The target is a PqqD family protein from an unclassified Paenibacillus, and the sequence may cover just one domain of it: MEGVVYPLPCTFHSNTNKIGAWPMILKQNMFVQLRIINKIKYLAINQHIFELDEVGELVWDSIDGATSLEAIVHRIADQYKMPSEEIHKDIASFVKDLEKYELVEVERE

The starting binder is a 116-residue nanobody: EVQLVESGGGLVQAGGSLRLSCAASGSITNDNSVGWYRQAPGKQRVVVASILSVNLKLYSNSVKGRFTISRDNAKNTVYLQMNSLKPEDTAVYYCWLENEDGDEYWGQGTQVTVSS

The two are predicted to dock like this:
């Protein structure tokens, strides 16, 4: 086999992770294009297409530059009648990926 | 430590379908990102599809609508359903897993060849 094995594709794996250290407020990246096809929400940026499930859509819609990650987690945990700690882990992982792939930006006050 | 083993590659006619499977030696949990990358001769290894979290899937623009990634945590297996295959999809396909710490694991790859 020839060629070099790259551990990361192009620009998707920035090394900064700020989730969980401080209260975090996020905003949507202005270059993300939203598309809805057959009632499924897709986000398009940098030649990649991101598919959201129902919970992912709720989180994405809550990312408005003003609502903290903690508040988003609490709202969703209440809506789905689930323990906040379990939901927090899933949503934190989701949001970490949104930041890694430049779909969101960290907003600090 | 996770070991990944791909299967399901082969030779197929354009317009055909294949299903790739990736068996993991350890438990796959929702905390792991999983996916498929491919490498054509002389090119870099690039993402095809990934399940980044339970709520977020990624597809390259070139495969969206034709390929579908899925996972079965009970079977420690990741799948790639490949429909409407084109000669441009000819590549070695690699299973990929990233754990909570950012460590990446790769399979040995499986060859997919699409003939016209």

Residues are numbered sequentially along each chain, with no antibody numbering scheme. Every structure and binding effect here is inferred by computation, and none has been observed experimentally.

The site combines a target strand, His48 to Leu52, with a helical surface carrying Asp90, Phe94, Asp97, Leu98, Lys100 and Tyr101. The binder's CDR2 lies along the strand, where its Lys57 and Tyr59 form backbone hydrogen bonds with target Glu51 and Ile49. Binder Leu52, Leu56 and Leu58 gather around target Phe50, while Glu98 in CDR3 makes a salt bridge with target Lys100.

Each candidate makes one change to the parent sequence, meaning the best design so far, and is compared with it.

## Candidate 1: p.Asn55His

The binder is changed by p.Asn55His in CDR2, and the predicted result is stronger binding. Asn55 hydrogen-bonds to target Asp53, pairs with its backbone and rests against target Val55 and Phe94. Histidine keeps all of this and, with a shift in pose, also touches and hydrogen-bonds to target Asp90. Its ring has two nitrogens, which plausibly suits a spot between two carboxylates. His55 enters the parent sequence.

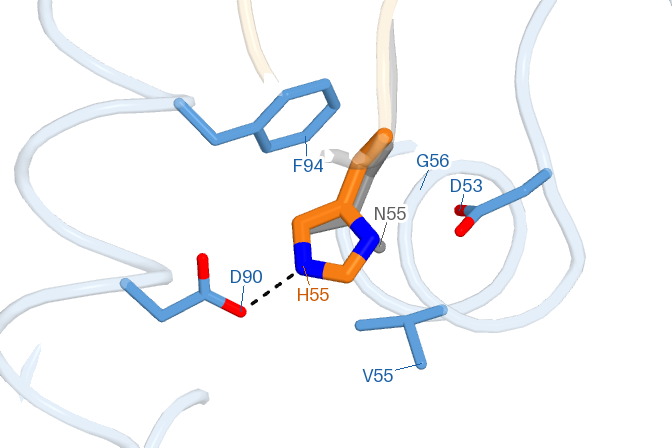
The p.Asn55His change beside target Asp53, Asp90 and Phe94, with the old side chain gray, the new one orange and target residues blue. Dashes in these pictures mark polar contacts in a single prediction; the text goes by what most predictions agree on, which may be fewer bonds.

## Candidate 2: p.Leu56Gly

For p.Leu56Gly in CDR2, the computed call is strongly unfavorable. Leu56 nestles against target Phe50, Phe94 and Leu98, whereas glycine only grazes target Glu51, Leu52 and Phe94. The pose moves, bringing binder Glu98 near the like-charged target Asp97. Removing the side chain probably leaves a hydrophobic hollow unfilled, so Leu56 stays.

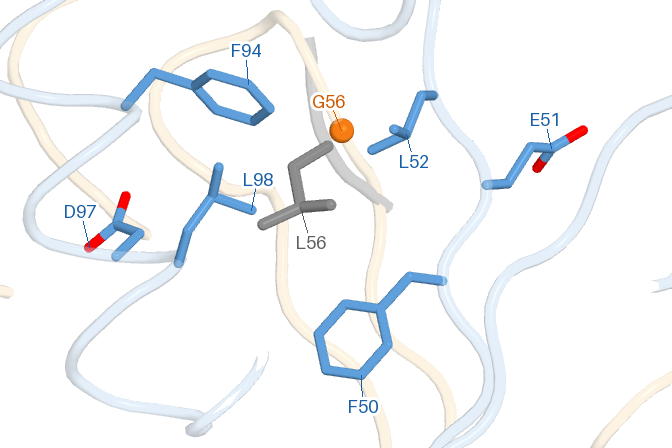
The p.Leu56Gly change among target Phe50, Phe94 and Leu98.

## Candidate 3: p.His55Lys

With p.His55Lys, the binder is predicted to grip the target far less firmly. Lysine still touches target Asp53, Val55 and Phe94, but the hydrogen bonds to Asp53 and Asp90 disappear, including the backbone one. A positive charge looks attractive between two aspartates, yet hydrogen-bond geometry seems to matter more. The parent sequence keeps His55.

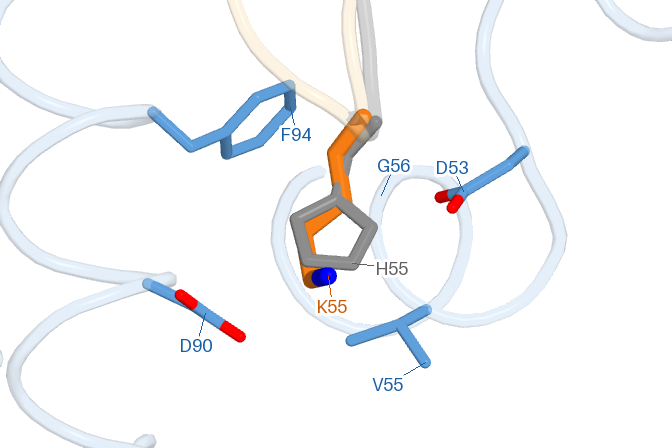
The p.His55Lys change near target Asp53, Val55, Asp90 and Phe94.

## Candidate 4: p.Leu58Glu

The bottom line on p.Leu58Glu in CDR2 is improved predicted binding. Leucine lies against target His48 and Phe50. Glutamate keeps the Phe50 contact and hydrogen-bonds to His48, so its polar tip may suit that neighbor. Elsewhere, binder Asn61 gains a hydrogen bond to target Gln47, His55 reaches target Tyr6, and binder Val47 leaves His48. Glu58 is carried forward alongside His55.

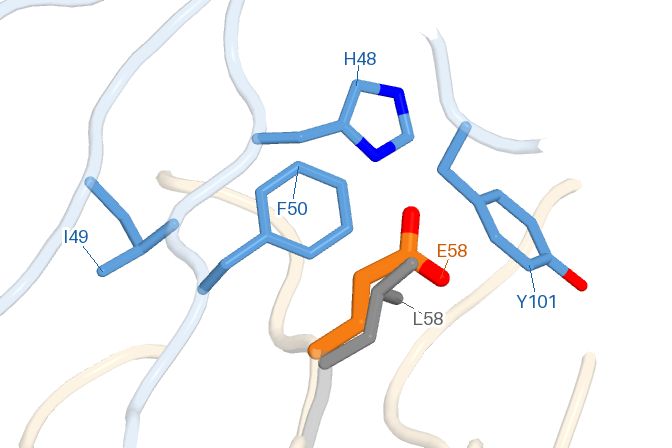
The p.Leu58Glu change beside target His48 and Phe50.

## Candidate 5: p.Leu56Trp

Binding computed for p.Leu56Trp is much weaker. In the parent sequence, Leu56 fits among target Phe50, Phe94, Leu98 and Leu103. With tryptophan, no reliable pose emerges, so there are no new contacts to interpret. The indole may simply be too large for the hollow, and the change is dropped.

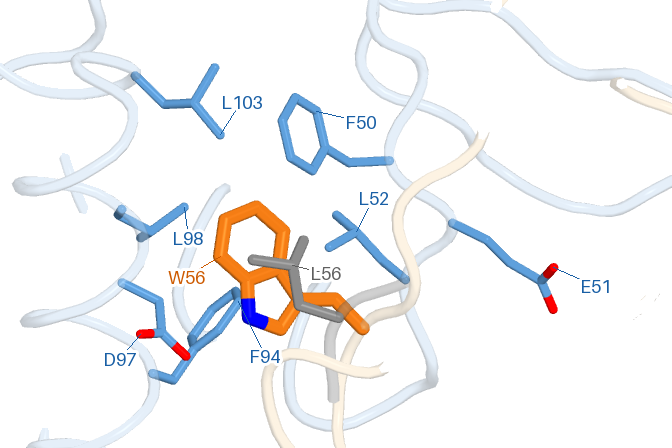
The p.Leu56Trp change with target Phe50, Phe94, Leu98 and Leu103.

## Candidate 6: p.Asn30Val

CDR1 is changed by p.Asn30Val, with no net effect expected on binding. Asparagine touches target Gly3, while valine finds no consistent partner. That contact near the target's N terminus appears dispensable. The parent sequence stays as it is.

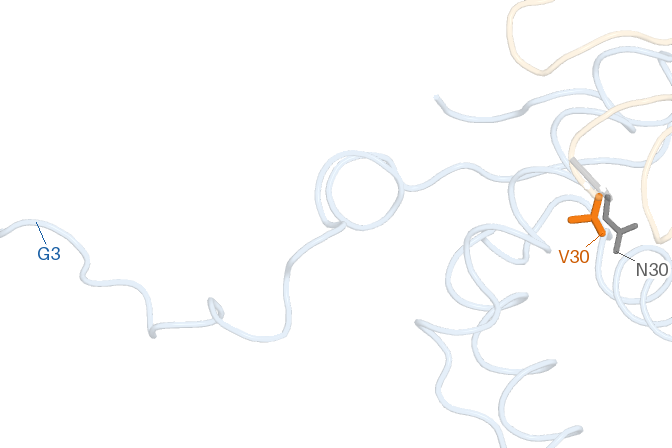
The p.Asn30Val change near target Gly3.

## Candidate 7: p.Ser53Val

The prediction for p.Ser53Val in CDR2 is markedly unfavorable. Serine just brushes target Phe94 and Asp97, and valine settles against Phe94 alone. Farther away, binder His55 loses target Tyr6, and framework Lys64 loses both target Tyr42 and its salt bridge with Glu51. A branched, nonpolar group may sit poorly beside Asp97, though the distant losses could also contribute. Ser53 is retained.

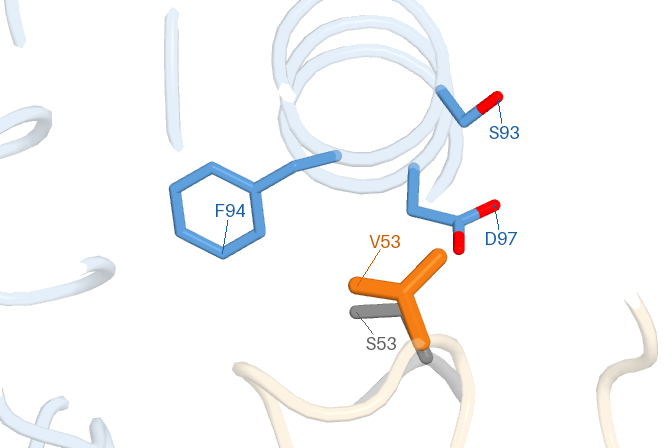
The p.Ser53Val change facing target Ser93, Phe94 and Asp97.

## Candidate 8: p.Tyr59Glu

Making p.Tyr59Glu in CDR2 yields a much looser modelled grip. Both residues form the same backbone hydrogen bond with target Ile49, so that contact cannot explain the drop. Binder Lys64 again lets go of target Tyr42 and Glu51, and His55 loses Tyr6. The tyrosine may support its neighbors, or the new charge may be unwelcome near Glu51. Tyr59 stays.

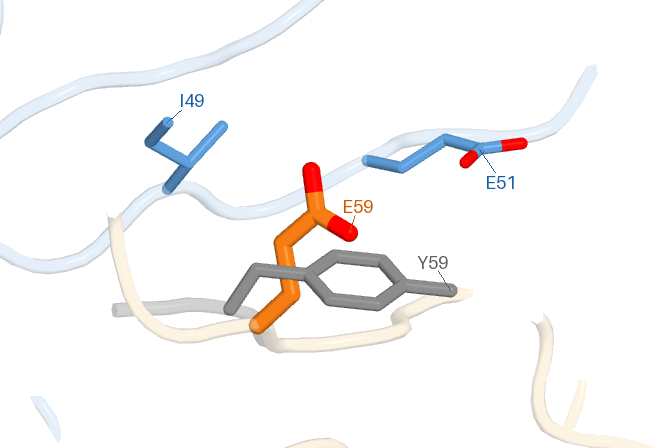
The p.Tyr59Glu change alongside target Ile49 and Glu51.

## Candidate 9: p.Glu58Ile

The verdict on p.Glu58Ile is far poorer predicted binding. Isoleucine touches target Pro7, His48 and Phe50 but cannot make glutamate's hydrogen bond to His48. The bond from binder Asn61 to target Gln47 also goes, as does the contact between His55 and target Tyr6. In this parent sequence, the added packing apparently fails to cover those combined losses, and Glu58 is kept.

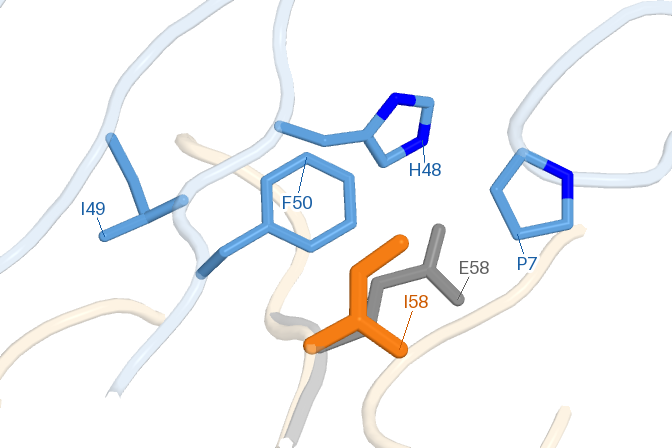
The p.Glu58Ile change near target Pro7, His48 and Phe50, with the old binder laid onto the new pose.

## Candidate 10: p.Thr29Ser

Computed binding is essentially unaltered by p.Thr29Ser in CDR1. Threonine scarcely reaches target Met1, and serine has no steady contact. Binder His55 loses target Tyr6 here too, which suggests that this contact counts for little alone. The change is not adopted.

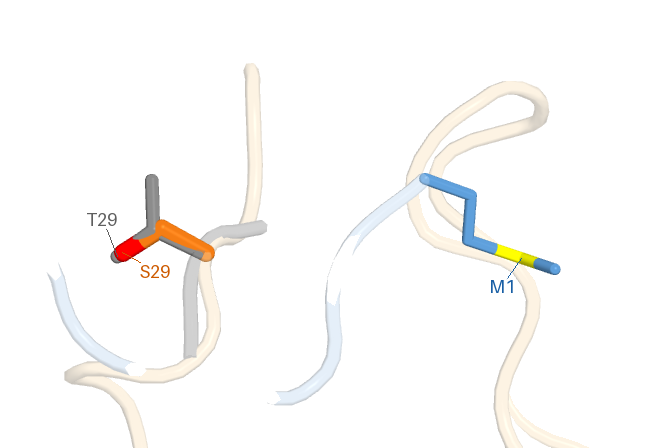
The p.Thr29Ser change near target Met1.

## Candidate 11: p.His55Asn

The binder is changed by p.His55Asn, restoring the starting residue, and a large impairment is predicted. Asparagine preserves the bonds to target Asp53 but gives up Asp90 and Tyr6, while binder Lys64 loses its salt bridge with target Glu51. This mirrors the first candidate and supports a role for the reach to Asp90. His55 remains.

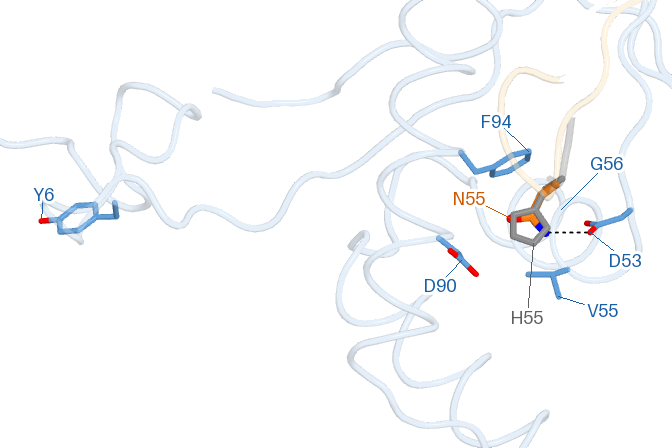
The p.His55Asn change with target Tyr6, Asp53, Asp90 and Phe94.

## Candidate 12: p.Ser53Asn

For p.Ser53Asn, the computed call is favorable. Where serine only skims target Phe94 and Asp97, asparagine lies against both and hydrogen-bonds to Asp97. Its amide seems to offer the reach and the donor that this carboxylate can use. The gain comes even though binder His55 loses target Tyr6 and Asn61 loses a hydrogen bond to target Gln47. Asn53 joins His55 and Glu58 in the parent sequence.

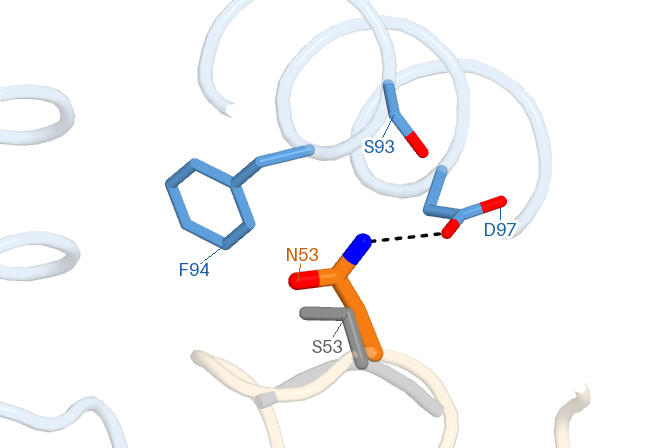
The p.Ser53Asn change facing target Phe94 and Asp97.

## Candidate 13: p.Asn53Lys

With p.Asn53Lys, the binder is expected to hold the target less firmly. Lysine forms a salt bridge with target Asp97 but gives up asparagine's packing against Phe94 and Asp97. Binder Leu52 also slips off target Phe50, although Lys64 gains a hydrogen bond to target Tyr42. A flexible ion pair seems a poor trade for a snug amide, so Asn53 stays.

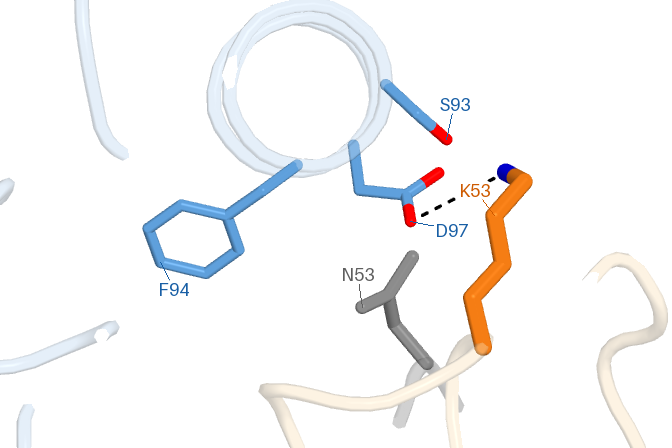
The p.Asn53Lys change near target Phe94 and Asp97.

## Candidate 14: p.Leu56Ile

The bottom line on p.Leu56Ile is that predicted binding is about the same. Isoleucine keeps target Phe50 and Phe94, exchanging Leu98 and Leu103 for target Leu52. Taken with glycine and tryptophan, this suggests that the hollow needs a hydrophobic group of about leucine's size, with some freedom in shape. The parent sequence keeps Leu56.

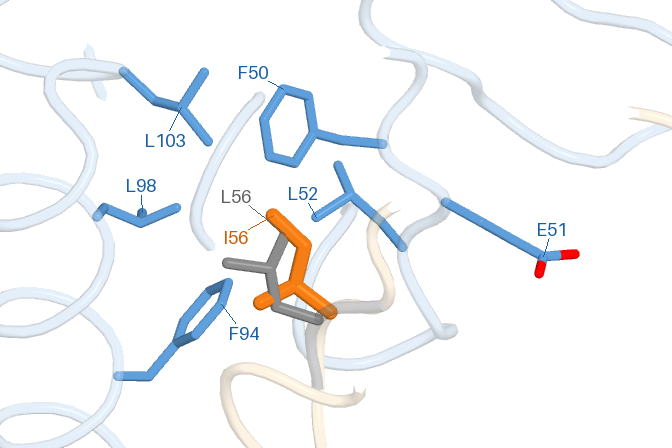
The p.Leu56Ile change among target Phe50, Leu52, Phe94, Leu98 and Leu103.

## Candidate 15: p.His55Phe

Binding computed for p.His55Phe is far weaker. Phenylalanine keeps the backbone bond to target Asp53 and spreads onto target Gly56 and Ile91, but its ring cannot hydrogen-bond to either aspartate. Binder Leu56 loses target Leu98 and Leu103, and Asn53 loses its packing on target Asp97. Binder Asp31 gains a salt bridge with target Lys89 but approaches the like-charged Asp90. A wider footprint does not seem to replace histidine's polar bonds, and the change is set aside.

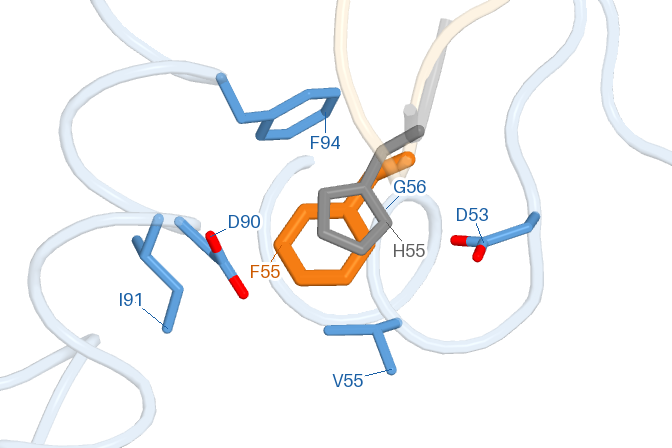
The p.His55Phe change with target Asp53, Gly56, Asp90, Ile91 and Phe94.

## Candidate 16: p.His55Ser

The binder is changed by p.His55Ser, and impaired binding is predicted. In a shifted pose, serine keeps the hydrogen bonds to target Asp53 and touches Phe94, but loses target Val55 and Asp90. Retaining those bonds may be why it costs less than lysine or phenylalanine, though the contacts do not explain why it also costs less than asparagine did. His55 is kept.

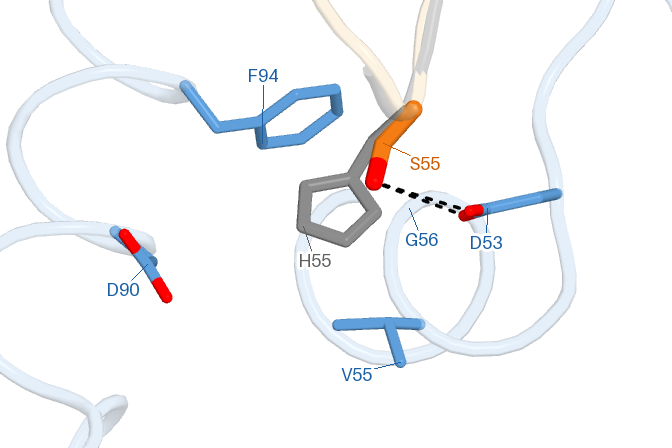
The p.His55Ser change near target Asp53, Val55, Asp90 and Phe94.

## Candidate 17: p.Glu58Ile

Evaluated again, now with Asn53 in the parent sequence, p.Glu58Ile is predicted to be neutral. Isoleucine rests on target His48 and Phe50 without the hydrogen bond. Binder Lys64 gains a bond to target Tyr42, while Asn53 and Leu56 lose packing on target Asp97 and Leu103, respectively.

The same change was very costly earlier, so the His48 bond alone cannot account for that result. One possibility is that this parent sequence has already lost the Asn61 bond to target Gln47 and has less to forfeit. Glu58 stays.

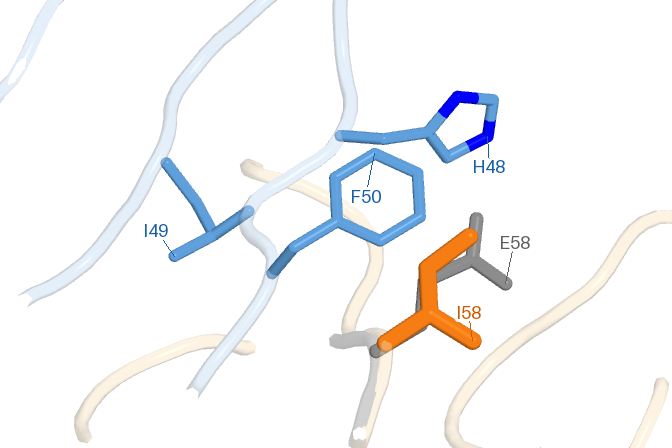
The p.Glu58Ile change beside target His48, Ile49 and Phe50.

## What the target wants

The best design is candidate 12, which combines p.Ser53Asn, p.Asn55His and p.Leu58Glu: EVQLVESGGGLVQAGGSLRLSCAASGSITNDNSVGWYRQAPGKQRVVVASILNVHLKEYSNSVKGRFTISRDNAKNTVYLQMNSLKPEDTAVYYCWLENEDGDEYWGQGTQVTVSS

It is predicted to bind far better than the starting nanobody, and its interface is modelled with confidence.

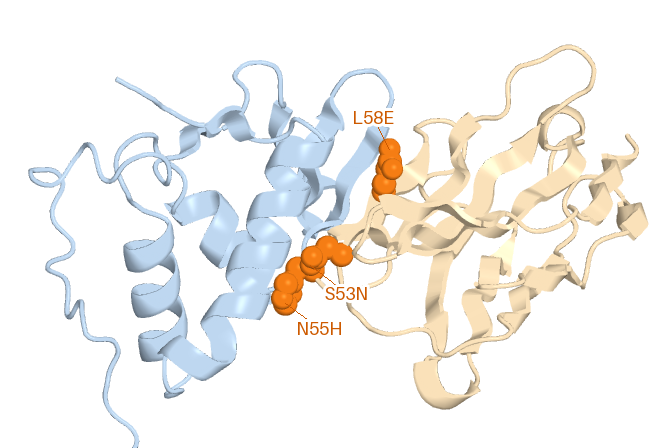
The whole final complex, with the target pale blue, the binder pale orange and the side chains changed from the start shown as orange spheres.

The predictions favor an interface carried by CDR2, with its backbone paired to the target strand at Ile49 and Glu51. Binder position 56 needs a medium-sized aliphatic residue, leucine or isoleucine, against target Phe50 and Phe94. Around it, well-placed polar groups do best: histidine at 55 between target Asp53 and Asp90, and asparagine at 53 against target Asp97. Glutamate is the safest choice at 58, beside target His48, although its advantage depends on the surrounding sequence. Tyr59 is worth keeping, while the changes tried at CDR1 positions 29 and 30 make little difference.

The predictions argue against emptying or overfilling position 56, placing valine at 53 or glutamate at 59, and trading His55 for any of the alternatives tried. They also discourage adding lysine at 53 or 55 merely because an aspartate is nearby, since close fit and hydrogen-bond geometry appear to count for more there than opposite charge.